# Fitting a minibinder to a Prosthecobacter polysaccharide biosynthesis/export protein

This site mixes acidic side chains with hydrophobic ones and exposed backbone, across both helices and loops. A binder has to complement the charges and cover the nonpolar surface without burying polar groups that lack a partner.

The target is a polysaccharide biosynthesis/export family protein from Prosthecobacter sp., possibly just one domain of it: MAQSAEKGGGVSPDYQIREGDTVQVSVFDEPELAAGGRVRKDGTIQCPLIGSVKIQGLSQMSAARLIEAEYRKDYLVHPEVNLFISQFSVQRITILGQVQRPGSHDLQAEKNLTILQVLGLAGGPTRIANLKKVLVKRVVEGREKIFKVDVQSMASGNQTMMFYVREDDVITVPESFF

The starting design is a 76-residue minibinder that meets the target mainly through helices 1 and 3: ESPEEWREEFLRRLRRLRERYAGDGEAFDELIREAENPPEFEDDAAFRAWLRRLQRRLVRLKIRLRRARKKAERAQ

Here is the predicted structure of the unmutated complex.
């Protein structure tokens, strides 16, 4: 079976474009048709002459082919469109309390991250952190909900369920007594 | 597809666009005349390069006309 023709490093051909990704669109020998921008919540980007094009859920190649088809309708006889993701969407979260780098953190949305991984990205807990009683404030169905998470059990491997972080979560690591 | 087939398709599209933009038809007439009268080309690559230049001019024209239409609509 033939291997994929992709060479060098880059975005997986199976990656599906998400809202919040920043894409760049170029059209061969048509500098006035260059486009770029953040994929909107409705999954579209704006392209000169053809307007809004829905690209959410498409690979980079499929999105380029869709844009080619739109330009072929009325404007270009042989469009050659290149589309690439220049910046992946980010998840913004807030980490407070007993971690080395508290504050706002931007996480790339390439993979679901566990709370353990996120605390590691914040430099890990301080020496007085209480990892048994980490609090996660999250909006669920329009209401704030607080989850108490035993991150210590996750770190030691004694817990079978992982807690995954979502955009806009506020994570608070309290201090231990003493 | 040959460059001659490309030129013929480009002309069909230009003429359709001229009709759509009848009030601005003169802007398309120079492009149509040029596309109807190709110069002699050394090879197919030169012919295709010429067509791409005409196509680029058409794209710029279309962008300008759409911007002008938007301005007129806001002024009403």
């Amino acid at each position: 079976m033939a291997q994929s023709a992709e060479k060098g490093g880059g975005v997986s051909p199976d990656y599906q474009i998400r809202e919040g990704d920043t894409v760049q669109v170029s059209v061969f020998d048509e500098p006035e048709l260059a486009a770029g921008g953040r994929v909107r919540k409705d999954g579209t980007i704006q392209c000169p002459l053809i307007g809004s094009v829905k690209i959410q859920g498409l690979s980079q190649m499929s999105a380029a082919r869709l844009i080619e088809a739109e330009y072929r309708k009325d404007y270009l006889v042989h469009p050659e469109v290149n589309l690439f993701i220049s910046q992946f969407s980010v998840q913004r979260i807030t980490i407070l309390g007993q971690v080395q780098r508290p504050g706002s953190h931007d996480l790339q949305a390439e993979k679901n991250l566990t709370i353990l991984q996120v605390l590691g990205l914040a430099g890990g807990p301080t020496r007085i952190a209480n990892l048994k009683k980490v609090l996660v404030k999250r909006v669920v169905e329009g209401r704030e909900k607080i989850f108490k998470v035993d991150v210590q059990s996750m770190a030691s491997g004694n817990q079978t369920m992982m807690f995954y972080v979502r955009e806009d979560d506020v994570i608070t690591v309290p201090e231990s007594f003493f | 597809e040959s460059p001659e087939e490309w030129r013929e398709e480009f002309l069909r599209r230009l003429r359709r666009l001229r009709e759509r933009y009848a009030g601005d038809g003169e802007a398309f007439d120079e492009l149509i005349r040029e596309a109807e009268n190709p110069p002699e080309f050394e090879d197919d690559a030169a012919f295709r390069a010429w067509l791409r230049r005409l196509q680029r001019r058409l794209v710029r024209l279309k962008i300008r006309l759409r911007r002008a239409r938007k301005k007129a609509e806001r002024a009403q």

All structures and binding effects here are computed, not measured. Each mutant carries one swap in the binder and is compared with the best design so far, initially the starting design.

## 1. R66Y

Following R66Y, the binder is predicted to hold the target about as tightly as before. Arg66, on helix 3, lies against target Leu49 and hydrogen-bonds to its backbone. Tyrosine makes no lasting contact, which suggests that these interactions contribute little. The swap is not kept.

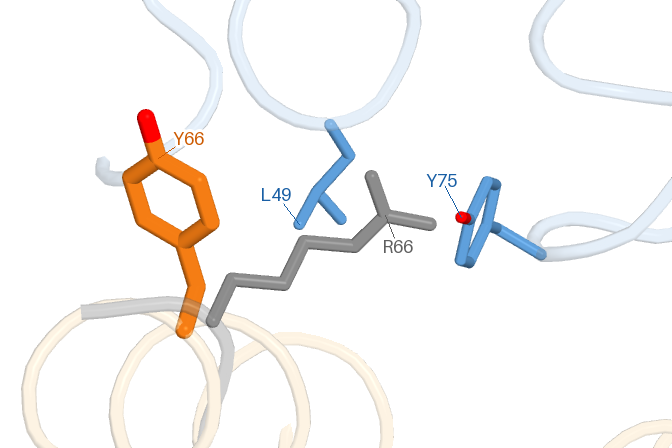
R66Y beside target Leu49 and Tyr75, with the old side chain in gray, the new one in orange and target residues in blue. Throughout, dashed lines are the polar contacts of just the one model drawn; the discussion ignores those that don't recur across predictions.

## 2. V59A

If we introduce V59A, we expect looser binding. Val59, on helix 3, rests against target Leu33, and with alanine the binder cannot be placed reliably. A lone methyl group is probably too small to fill this hydrophobic contact. Valine stays.

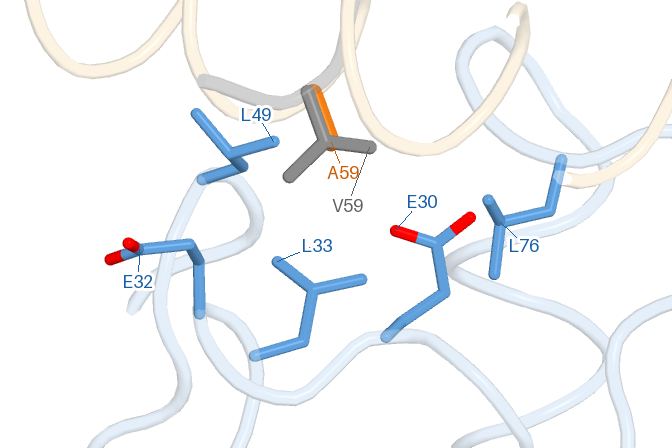
V59A, overlaid on the earlier design's pose, with target Glu30, Glu32, Leu33, Leu49 and Leu76.

## 3. E1R

The E1R substitution reduces predicted affinity. Glu1, in the binder's N-terminal loop, touches target His78 and hydrogen-bonds to it. With arginine, the binding mode becomes uncertain, perhaps because a long cationic side chain is a poor neighbor for the histidine. Glutamate is retained.

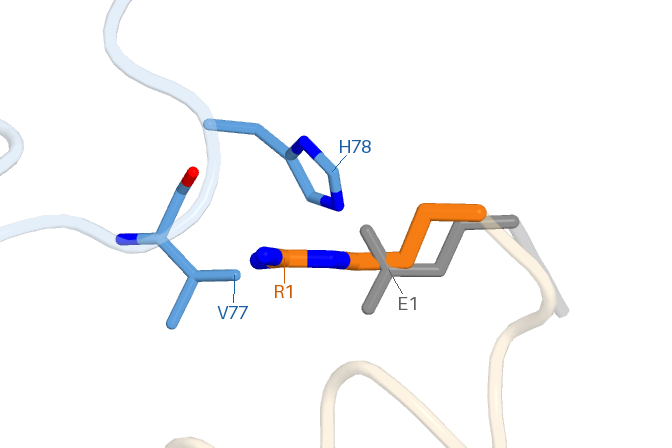
E1R, overlaid on the earlier design's pose, with target Val77 and His78.

## 4. R13Y

When it comes to R13Y, modelled binding gets worse. From helix 1, Arg13 hydrogen-bonds to the backbone of target Arg72 and Leu76 and leans on Val77. The tyrosine mutant has no well-defined placement. A rigid ring probably cannot reach the backbone as a flexible, basic side chain does, and the swap is dropped.

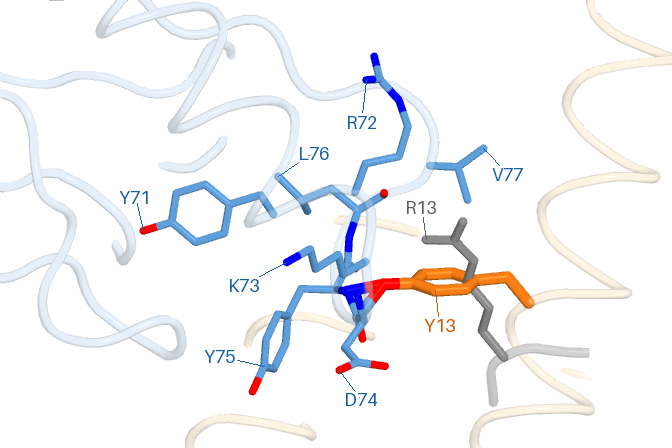
R13Y beside the target stretch from Tyr71 to Val77.

## 5. R66W

With R66W, the complex is predicted to stay about as stable as before. Like tyrosine, tryptophan gives up the arginine's packing and backbone hydrogen bond at target Leu49 and finds no steady replacement. Neither aromatic ring offers an advantage, so Arg66 stays.

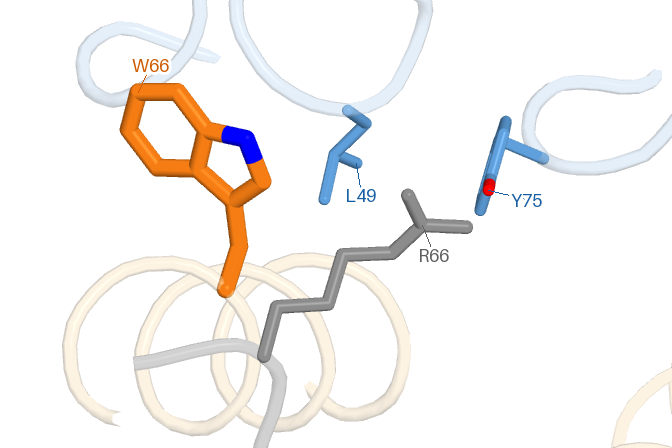
R66W with target Leu49 and Tyr75.

## 6. R20K

Following R20K, the binder is expected to bind about as tightly as the best design so far. Arg20, on helix 1, forms a salt bridge with target Asp74. Lysine keeps the charge but only grazes the aspartate, so the bridge appears dispensable. The swap is not adopted.

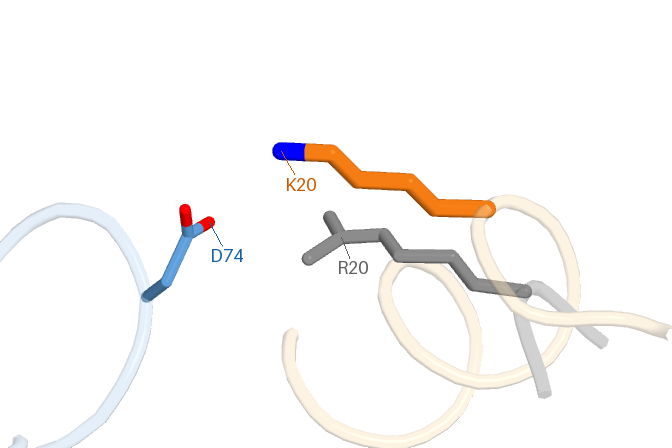
R20K with target Asp74.

## 7. I63K

If we introduce I63K, the prediction is looser binding. Ile63, on helix 3, sits against target Glu32 and Leu49. Lysine could in principle pair with the glutamate, yet the mutant settles into no reliable arrangement. The spot likely needs branched, nonpolar bulk more than another charge, and isoleucine remains.

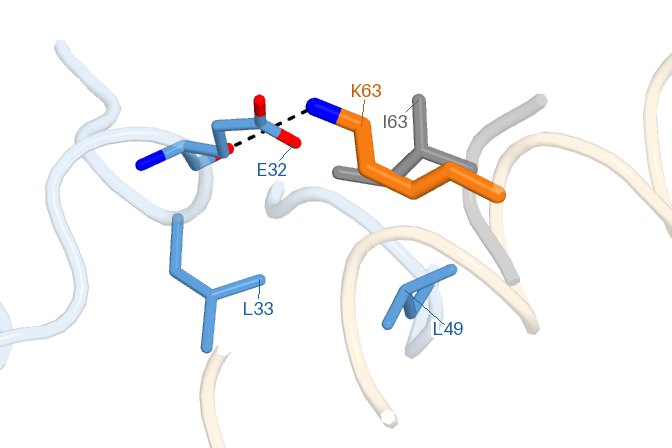
I63K with target Glu32, Leu33 and Leu49.

## 8. Q55L

The Q55L substitution lowers computed affinity. Gln55, on helix 3, contacts target Leu76 and hydrogen-bonds to Glu30 and the backbone of Val77. With leucine, the binder's position is uncertain. Leucine is similar in size but cannot form those bonds, so it may leave polar groups covered and unpaired. Glutamine stays.

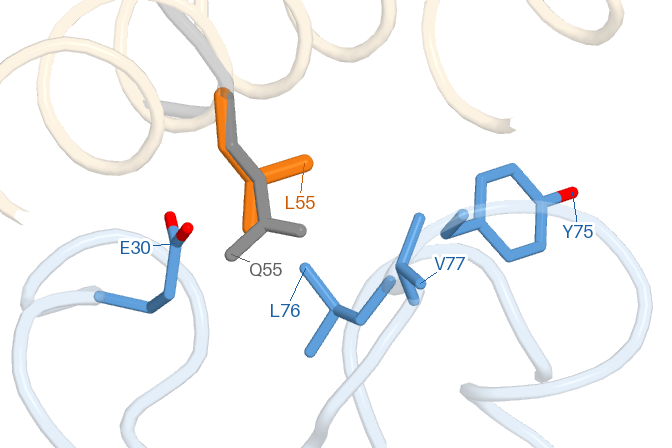
Q55L, overlaid on the earlier design's pose, with target Glu30, Tyr75, Leu76 and Val77.

## 9. E1A

As for E1A, predicted binding stays about where it was. Alanine loses the glutamate's hydrogen bond to target His78 and hardly reaches the ring. That bond therefore seems optional, and the cost of E1R more likely came from adding arginine than from removing glutamate. Glu1 is kept.

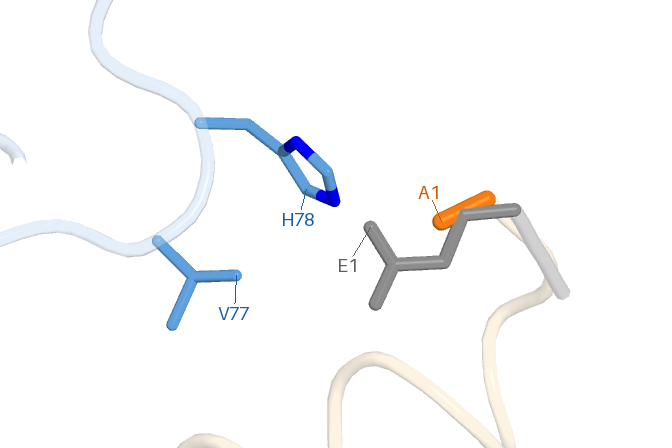
E1A with target Val77 and His78.

## 10. F10R

Owing to F10R, the modelled complex weakens. Phe10, on helix 1, only brushes target Val77, yet the arginine mutant cannot be docked with confidence. So slight a contact does not explain the result; the ring may help support the binder's own fold. Phenylalanine stays.

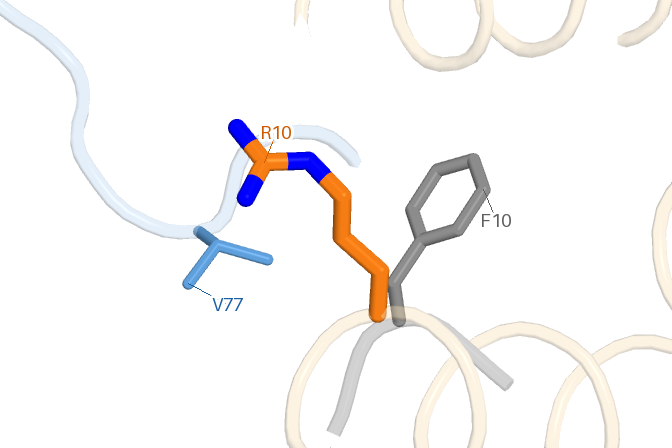
F10R with target Val77.

## 11. R56L

Following R56L, the binder is predicted to grip the target less tightly. Arg56, on helix 3, lies along target Asp29 and forms a salt bridge with it. Leucine leaves the binding mode unresolved, plausibly because it offers no countercharge to an acidic stretch that also includes target Glu30 and Glu32. Arginine is retained.

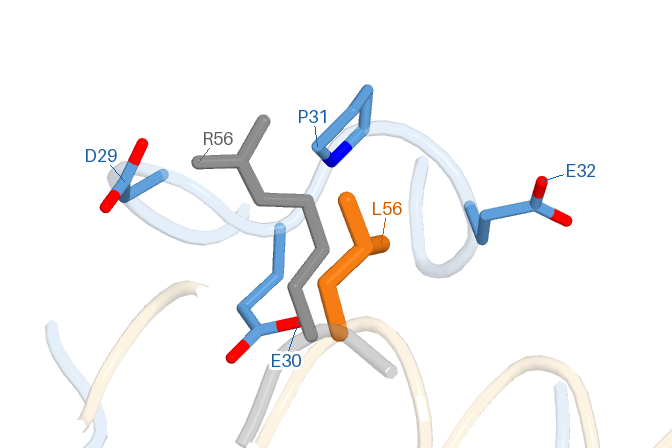
R56L with target Asp29, Glu30, Pro31 and Glu32.

## 12. R13K

If we introduce R13K, we expect much tighter binding. Lysine keeps the hydrogen bond to the backbone of target Arg72 and the contact with Val77, but packs against Leu76 instead of bonding to its backbone. Elsewhere, binder Leu17 comes to rest on target Asp74, while binder Gln55 loses its bond to target Glu30.

Unlike tyrosine, lysine preserves both charge and flexibility, and its tip is smaller than arginine's, which may let helix 1 seat more closely. This mutant becomes the best design so far.

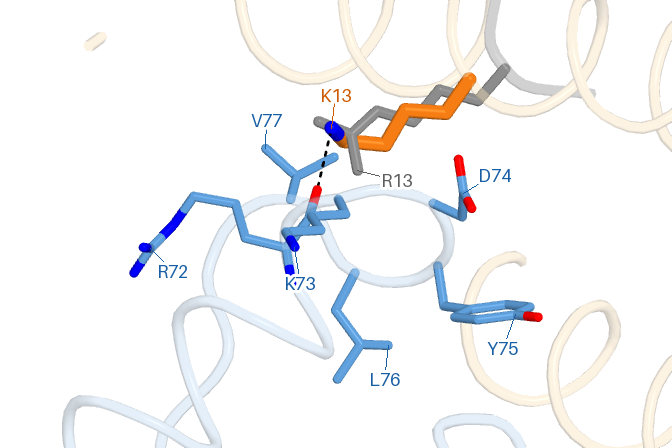
R13K beside the target stretch from Arg72 to Val77.

## 13. E9S

The E9S substitution sharply reduces predicted affinity. Glu9, on helix 1, packs against target Val77, and the serine mutant has no dependable placement. Serine is probably too short to cover the valine and also favors helices less, although the lost contact alone hardly explains so large a drop. Glutamate stays.

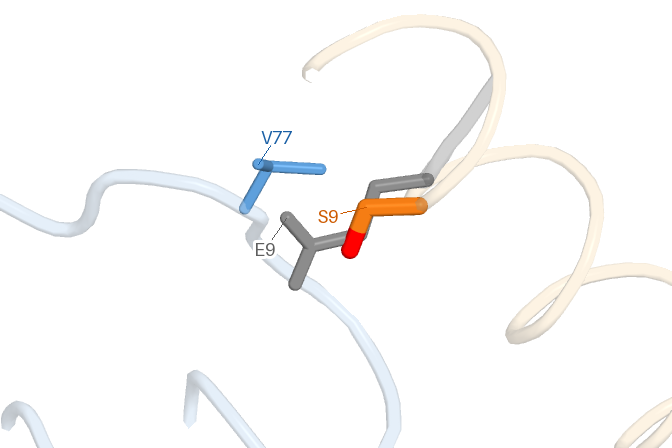
E9S with target Val77.

## 14. R16Q

When it comes to R16Q, computed binding gets much worse. Arg16, on helix 1, started out paired with target Asp74 but now hydrogen-bonds to the backbone of target Lys73. Glutamine holds no stable contact. Binder Leu17 also leaves target Asp74, while binder Gln55 regains its bond to target Glu30. Arginine's reach and charge may help position the helix, and it is retained.

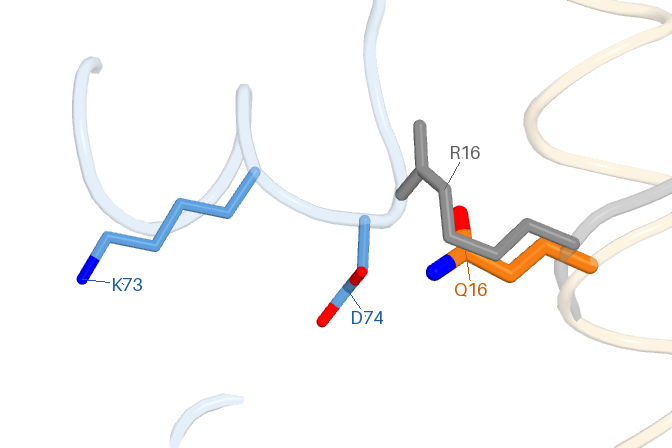
R16Q with target Lys73 and Asp74.

## 15. K62L

Owing to K62L, the complex is predicted to strengthen. Lys62, on helix 3, packs against target Leu49 and Tyr75 without a salt bridge. Leucine covers the same residues, presumably without the cost of bringing a charge into nonpolar surroundings. Binder Lys13 also gains contact with target Tyr75, while binder Leu17 moves off target Asp74. The swap joins R13K in the best design so far.

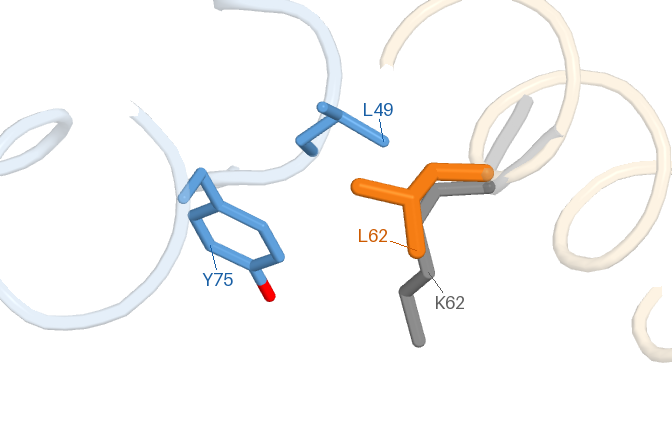
K62L with target Leu49 and Tyr75.

## 16. R20Q

Following R20Q, the binder is expected to bind about as tightly as before. Arg20 now hydrogen-bonds to target Tyr75 as well as pairing with Asp74. Glutamine sustains neither interaction, though binder Lys13 picks up contact with target Asp74. Even the charge at position 20 seems unnecessary, but with no clear gain the swap is set aside.

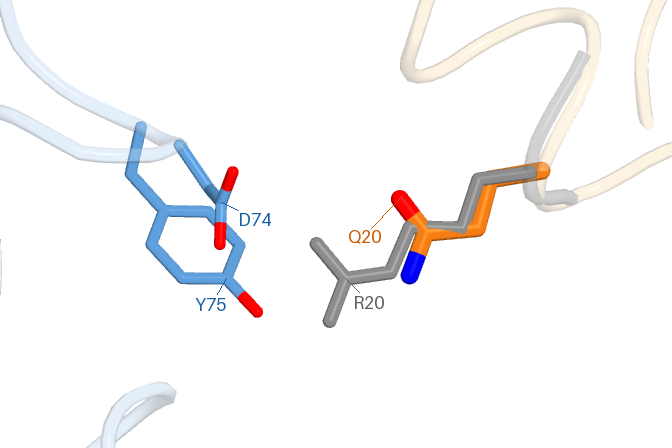
R20Q with target Asp74 and Tyr75.

## 17. R20L

If we introduce R20L, the prediction is largely unchanged binding. Leucine loses the arginine's links to target Asp74 and Tyr75 and makes no persistent contact, while binder Phe10 settles against target Val77. Basic, polar and nonpolar replacements all fare alike here, suggesting a peripheral position. Arg20 stays.

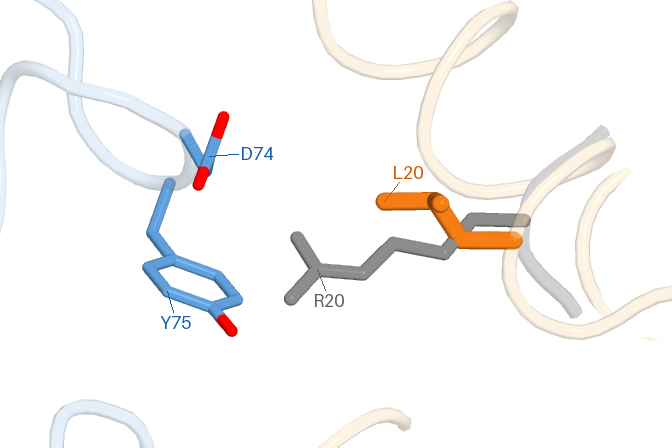
R20L with target Asp74 and Tyr75.

## What this target wants from a binder

The best design overall is R13K+K62L, with a confidently modelled interface and far better predicted binding than the start: ESPEEWREEFLRKLRRLRERYAGDGEAFDELIREAENPPEFEDDAAFRAWLRRLQRRLVRLLIRLRRARKKAERAQ

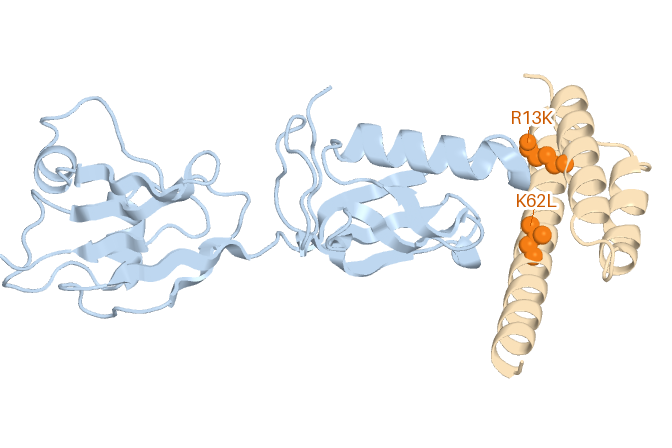
The whole final complex, with the target in pale blue, the binder in pale orange and the side chains that differ from the start as orange spheres.

On binder helix 1, the predictions favor lysine at 13, where it bonds to the backbone of target Arg72 and lies across Tyr75, Leu76 and Val77. They also favor keeping binder Phe10, Arg16 and Glu9, the last of which covers target Val77 and pairs with target Arg72 in the final model.

On helix 3, they favor branched hydrophobic side chains at 59, 62 and 63, facing the target patch around Leu33, Leu49 and Tyr75. Beside these, position 55 appears to need a hydrogen-bonding group such as glutamine for the backbone of target Val77, and position 56 a positive charge for target Asp29. Binder Trp6, Leu17, Arg52 and Arg60 also make contact, but their importance is untested.

Binder positions 20 and 66 tolerate every replacement tried, and position 1 accepts alanine, so a modelled salt bridge or hydrogen bond does not by itself mark a key residue. The predictions argue against shortening 9 or 59, placing an aromatic ring at 13, removing the charge at 16 or 56, making 55 nonpolar, and putting a positive charge at 1, 10, 62 or 63.